Side-chain swaps in a minibinder against a SnoaL-like protein

The target is a SnoaL-like domain-containing protein from leotiomyceta.

Target sequence: MASNDVGELKIESTNIKTAPGVSLDSHQQTLVGSVLDLFAGRPSLAKLALWKDDAVFTDPLTIAEGRKQYSAQWYGLQTAFSEIERLGHEVKSNGNPITMDLDTRYVIKGIGKEQKIHSLVEIYHEGGKITKVADKWDGKLPDSTISNAFRHLNSVTVPQMVSVPKNAEEDAKKGNQ

Starting binder sequence: SREEAEKRLEELLQEGPDLLAEFLAKKQDIIENSEGSEEEIKAEVDKAGEKYLILFIDVAFSIRDVLLAM

This is the structural model for those sequences.
Amino acid sequence: MASNDVGELKIESTNIKTAPGVSLDSHQQTLVGSVLDLFAGRPSLAKLALWKDDAVFTDPLTIAEGRKQYSAQWYGLQTAFSEIERLGHEVKSNGNPITMDLDTRYVIKGIGKEQKIHSLVEIYHEGGKITKVADKWDGKLPDSTISNAFRHLNSVTVPQMVSVPKNAEEDAKKGNQ
Amino acid sequence: SREEAEKRLEELLQEGPDLLAEFLAKKQDIIENSEGSEEEIKAEVDKAGEKYLILFIDVAFSIRDVLLAM
Repeated sequence: MASNDVGELKIESTNIKTAPGVSLDSHQQTLVGSVLDLFAGRPSLAKLALWKDDAVFTDPLTIAEGRKQYSAQWYGLQTAFSEIERLGHEVKSNGNPITMDLDTRYVIKGIGKEQKIHSLVEIYHEGGKITKVADKWDGKLPDSTISNAFRHLNSVTVPQMVSVPKNAEEDAKKGNQ
Repeated sequence: SREEAEKRLEELLQEGPDLLAEFLAKKQDIIENSEGSEEEIKAEVDKAGEKYLILFIDVAFSIRDVLLAM
């Protein structure tokens, strides 16, 4: 998919802050804006079409491999939180990966617990598509046998609990594009 | 500590499958016993999924600092 148009994908994150000396071309703005939208709880099938089928999303809680698993993570984010507030962001480099600082406030639906997370986000890309997004909390990811077992358990569990839209019509019913 | 973190993760690895099994049983019960339309049944399944996802996330966030120490 030659999906490089912010307007066509209805990407809402268009005012992207960059560190001094860093600039983003049009395609990089599309990739970053789409990822910022995902983290804001605004997923869509069109935005996820920017990802390769075998792409990986990872954070301290999950290692989501492939479209089924990572799509469930993003739609799960939309479903499970009553508030998602971007407190700040700044793109730190425009290479591969594109790196970005992101500060987000999350409120768990129903329970009302607040979590503030400082993320170092890494966006890996090849051939115009995302191959991996890593969300390092305070710049960290756990990497032990037991933590990785837990993270893989999460990545296979969440798809069972999350309804991912089958098409654009269902996506629109969730308030997505 | 790392030892405390590993113990908590071992407990969650035992408890996680129980939550999933409970959700799947609830989903099956809804599918088998609901009298509504396909759309109404799907909505009820989605609502159950949301409930169990929230519970799962709450537990996962409870060990956030412990995970990051590993």

Every structure and every effect on binding described here comes from computation, with nothing measured in an experiment.

We begin in the binder's second helix with Ile54 to Val, and predicted binding is unchanged. Isoleucine rests against the target's Ala80, Lys109 and Ile111. Valine, one carbon smaller, keeps Ala80 and Ile111 but lets go of Lys109, so that contact seems dispensable. The starting design remains the incumbent, the best so far and the basis for the next swap.

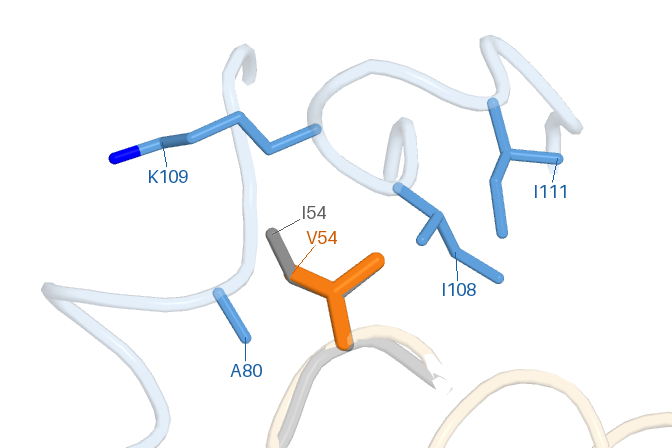
Ile54 to Val near target Ala80, Lys109 and Ile111, with the old side chain gray, the new one orange and target residues blue. Throughout, dashed lines are the polar contacts of just the one model drawn; the text counts only contacts that most of the models share.

In the first helix, Leu9 to Phe comes out level in the prediction. Leucine touches the target's Ile146, Ser147 and Phe150, whereas the larger ring reaches only Ile146. Other contacts shift in both directions, and we keep leucine.

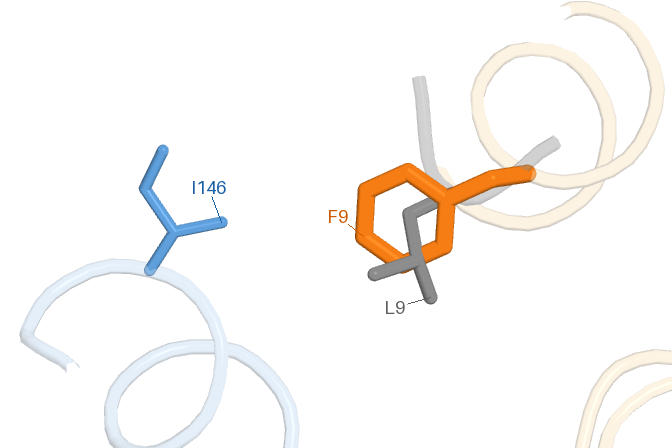
Leu9 to Phe beside target Ile146, with the old binder laid onto the new pose.

Gly49 to Gln, in the second helix, is predicted to bind about as well as the incumbent. Glycine only grazes target Met161, while glutamine lies against Met161 and Val162 and hydrogen-bonds to Ser163. However, the binder's Lys42 loses its own bond to Ser163, so the gain may amount to a trade. Glycine stays.

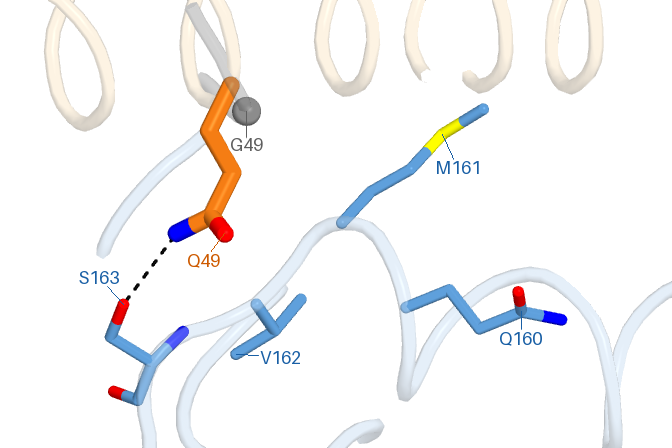
Gly49 to Gln with target Met161, Val162 and Ser163.

Next is Phe23 to Tyr in the first helix, which makes no real difference to predicted binding. Either ring meets target Met161, and tyrosine replaces a packing contact with Gln160 by a hydrogen bond to its backbone. That bond may merely repay the cost of taking a hydroxyl out of water. We keep phenylalanine.

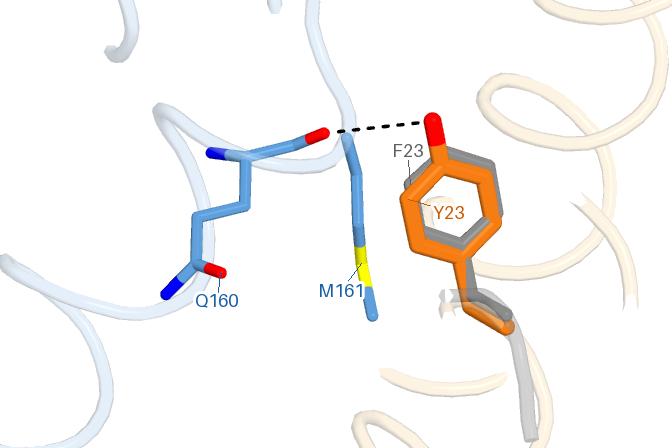
Phe23 to Tyr beside target Gln160 and Met161.

With Phe61 to Pro, in the second helix, the design is predicted to bind far worse. Phenylalanine sits in a largely hydrophobic patch formed by the target's Phe81, Ile108, Gln115, Ile117 and Trp137, and proline retains only Gln115. Proline also lacks the backbone hydrogen that a helix uses for bonding, so lost packing and a strained helix probably both contribute. The swap is dropped.

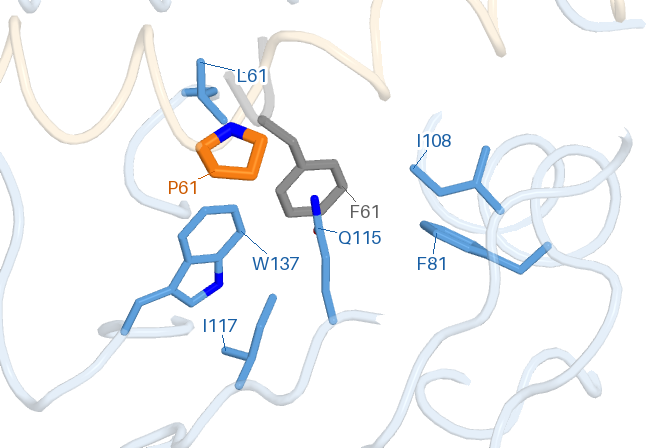
Phe61 to Pro among target Phe81, Ile108, Gln115, Ile117 and Trp137.

One position earlier, Ala60 to Lys comes out far ahead in the prediction. Alanine reaches only the target's Leu61. Lysine lays its long carbon chain against Leu61, Trp137 and Phe150, while its charged tip forms a salt bridge with Asp59 and a hydrogen bond with Thr62. The likely advantage is that it finds polar partners where alanine can engage none. This design becomes the incumbent.

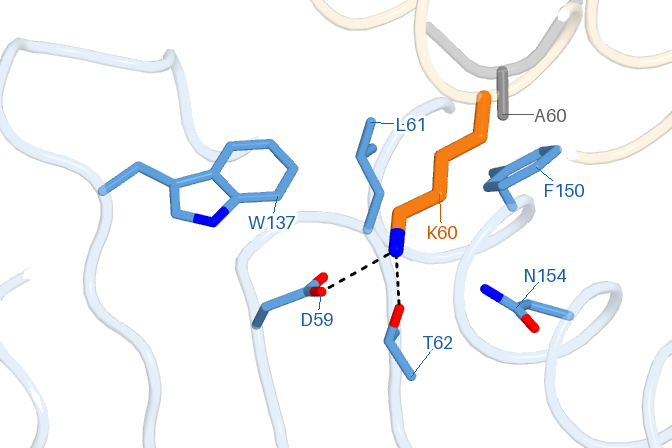
Ala60 to Lys with target Asp59, Leu61, Thr62, Trp137 and Phe150.

Glu50 to Lys reverses a charge on the second helix, and predicted binding holds steady. Both side chains touch target Thr79, but a salt bridge with target Lys109 gives way to like charges close together. Perhaps water screens these flexible side chains enough that their pairing matters little. Glutamate is retained.

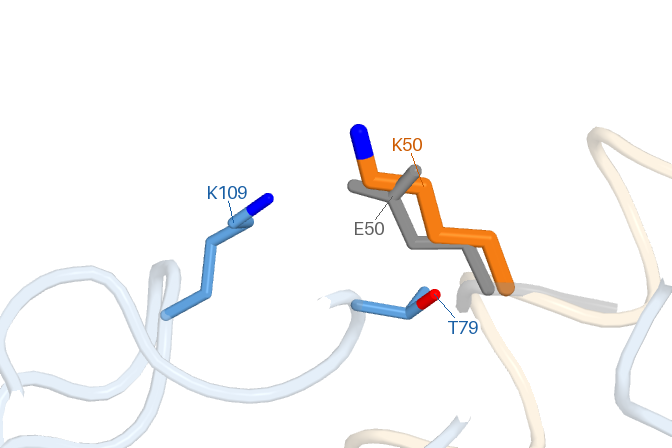
Glu50 to Lys near target Thr79 and Lys109.

Lys60 to Met makes the design much less likely to bind, by the model. Methionine still lies against the target's Leu61 and Phe150 and also touches Asn154, but the links to Asp59, Thr62 and Trp137 disappear. A long, greasy side chain is apparently not enough here, which points to the polar tip. The incumbent keeps its lysine.

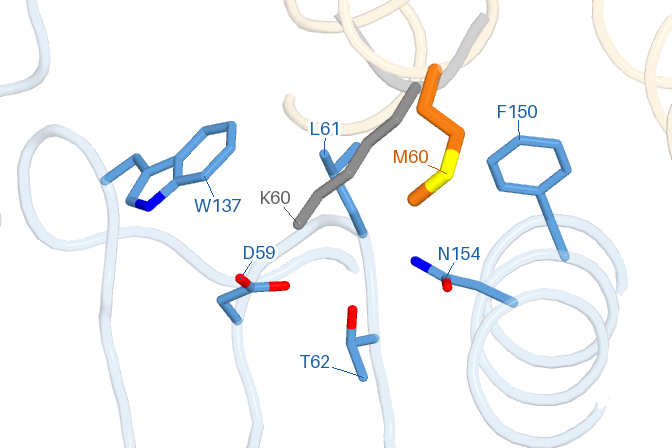
Lys60 to Met with target Asp59, Leu61, Thr62, Phe150 and Asn154.

At the same position, Lys60 to Asn ties with the incumbent in the prediction. Asparagine is short and neutral and makes no salt bridge, yet it touches target Leu61 and hydrogen-bonds to target Asn154. Taking alanine, methionine, lysine and asparagine together, we can infer that this site rewards a polar group with a partner, and that positive charge is optional. Lysine carries forward.

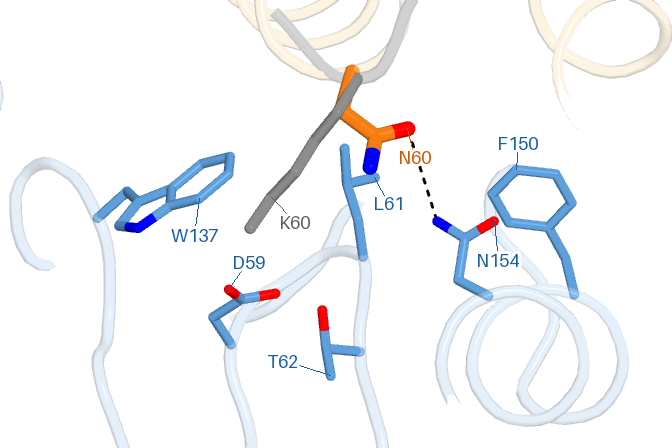
Lys60 to Asn with target Asp59, Leu61, Thr62 and Asn154.

Back in the first helix, Leu13 to Ile leaves predicted binding where it was. The side chain now branches closer to the backbone and gives up target Ala149, while holding Ile146 and Phe150. This hydrophobic surface seems to accept either shape, and leucine stays.

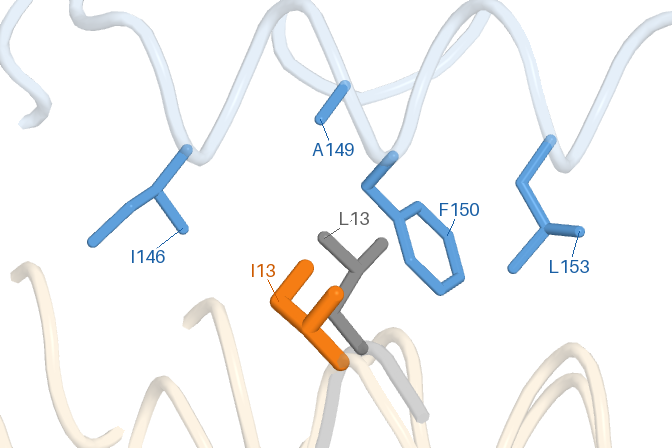
Leu13 to Ile against target Ile146, Ala149 and Phe150.

Farther along that helix, Leu20 to Ser is predicted to bind neither better nor worse. Leucine leans on the target's Thr157 and Gln160. The small, polar serine loses Gln160 but stays against Thr157 and hydrogen-bonds to it, which may offset the lost packing. The incumbent stands.

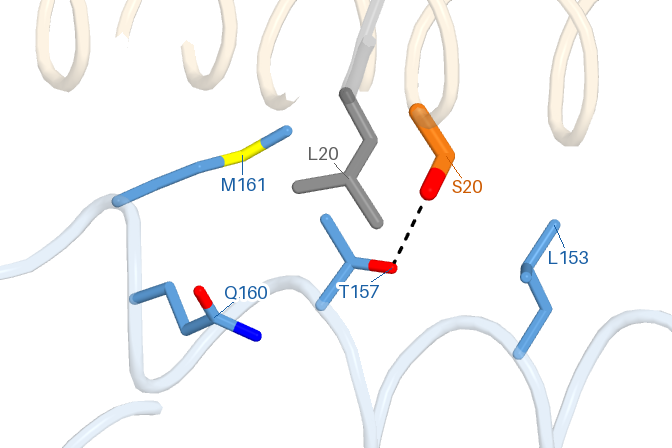
Leu20 to Ser near target Thr157 and Gln160.

The next trial is Tyr52 to Phe in the second helix, and predicted binding is sharply reduced. Only a hydroxyl is removed, and both rings contact target Met161, so the local contacts do not explain the drop. Elsewhere, binder Lys60 loses its hydrogen bond to target Thr62, and binder Phe23 and Leu53 part from target Gln160 and Met161, respectively. The binder may be seated a little differently. We keep tyrosine.

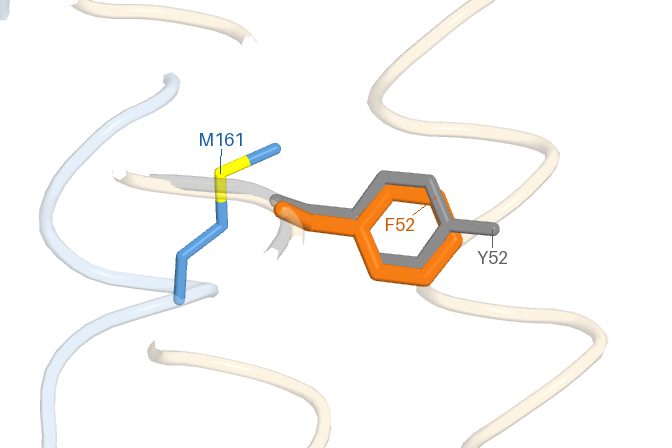
Tyr52 to Phe beside target Met161.

Asp46 to Ser, also in the second helix, falls far behind in the prediction. Neither residue does more than brush target Ser163, but binder Lys42 loses its hydrogen bond to that serine. One possibility is that the negative aspartate holds Lys42 in place from a helical turn away. Distant contacts change too, including a lost bond between binder Asp65 and target Gln115, so the cause is uncertain. Aspartate stays.

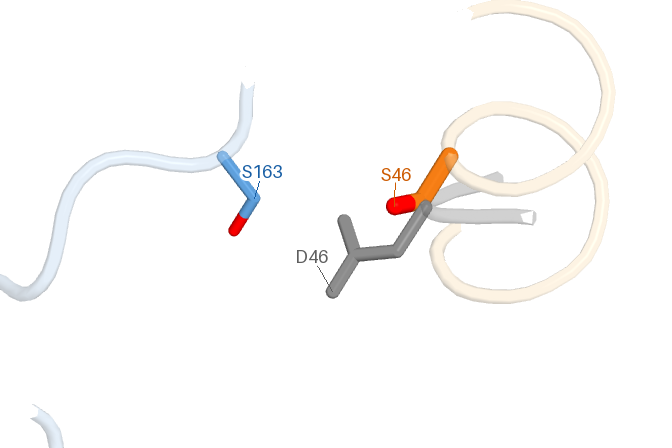
Asp46 to Ser near target Ser163.

With Leu19 to Arg in the first helix, the design is about as likely to bind as before, by the model. Both side chains make only glancing contact with target Met161, so the new charge presumably has little to act on. The swap is not carried forward.

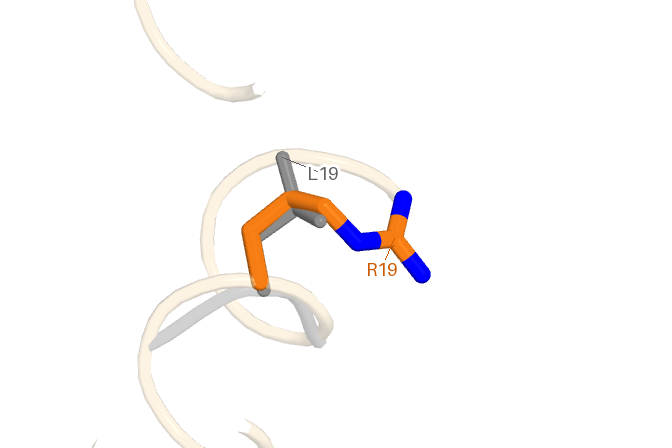
Leu19 to Arg, with no target residue close enough to be drawn.

Tyr52 to Ile is predicted to bind much worse than the incumbent. Isoleucine still meets target Met161, but binder Phe23 again loses target Gln160, and binder Phe56 leaves Asn154 and Val158 for Met161. Since neither a plain ring nor a branched hydrophobe substitutes for tyrosine, its hydroxyl may help set the binder's shape or seating, although no target partner for it is evident. Tyrosine remains.

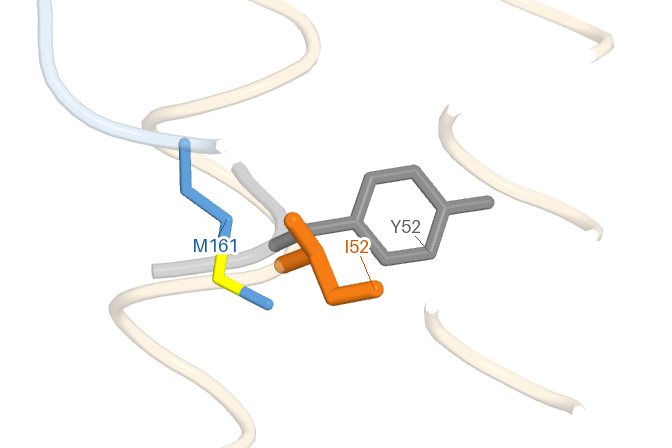
Tyr52 to Ile beside target Met161.

Pro17 to Ala, in the first helix, improves predicted binding. Direct contact does not account for this, since proline rests on target Leu153 and alanine hardly reaches it. Farther off, binder Met70 gains contact with target Pro142, while binder Asp65 loses its bond to Gln115. A plausible reading is that alanine, which suits a helix far better than proline, steadies the binder. This design, which also carries Lys60, is the new incumbent.

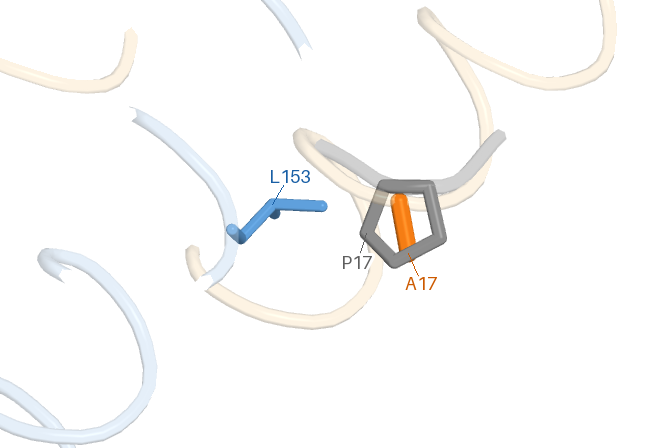
Pro17 to Ala near target Leu153.

Near the start of the first helix, Glu6 to Ile leaves predicted binding essentially the same. Both residues sit at the fringe of target Ile146, so the hydrophobic replacement picks up no real packing. Binder Asp65 regains its bond to target Gln115 as Met70 loses Pro142, and we keep glutamate.

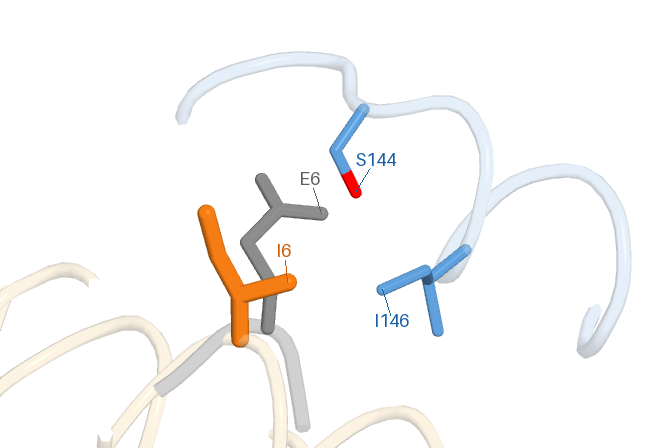
Glu6 to Ile near target Ser144 and Ile146.

The best design overall combines Ala60 to Lys with Pro17 to Ala. It is predicted to bind far better than the start, and the model is confident in its interface.

Final binder sequence: SREEAEKRLEELLQEGADLLAEFLAKKQDIIENSEGSEEEIKAEVDKAGEKYLILFIDVKFSIRDVLLAM

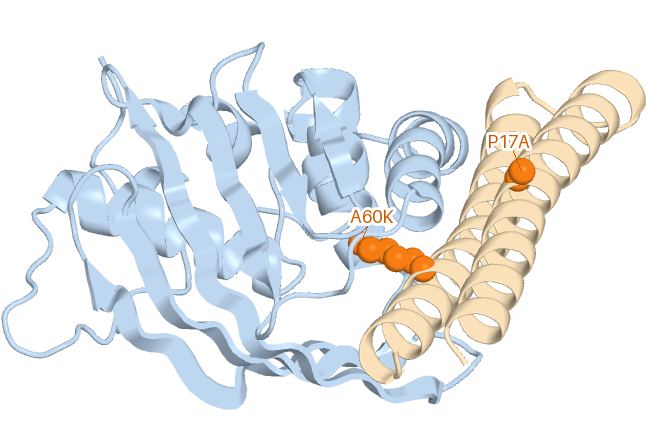
The whole final complex, with the target pale blue, the binder pale orange and the changed side chains, Ala17 and Lys60, as orange spheres.

So what does this target want from a binder? The predictions favor an interface carried mainly by the second helix, with hydrophobic side chains at Leu53, Phe56, Ile57 and Phe61, the last set against the target's Phe81, Ile108 and Ile117. Among them, position 60 does best with a polar group that finds a partner, either lysine reaching target Asp59 and Thr62 or asparagine reaching Asn154. The predictions also favor keeping the binder's Tyr52 and Asp46, modest as their direct contacts look.

The first helix covers the target from Ile146 to Met161 and is more forgiving in the model, with alanine preferred to proline at position 17. What the predictions discourage is proline at binder positions 17 and 61, a nonpolar side chain at 60, a purely hydrophobic replacement for Tyr52, and serine in place of Asp46. An added hydrogen bond at position 20, 23 or 49 is tolerated, but brings no predicted gain by itself.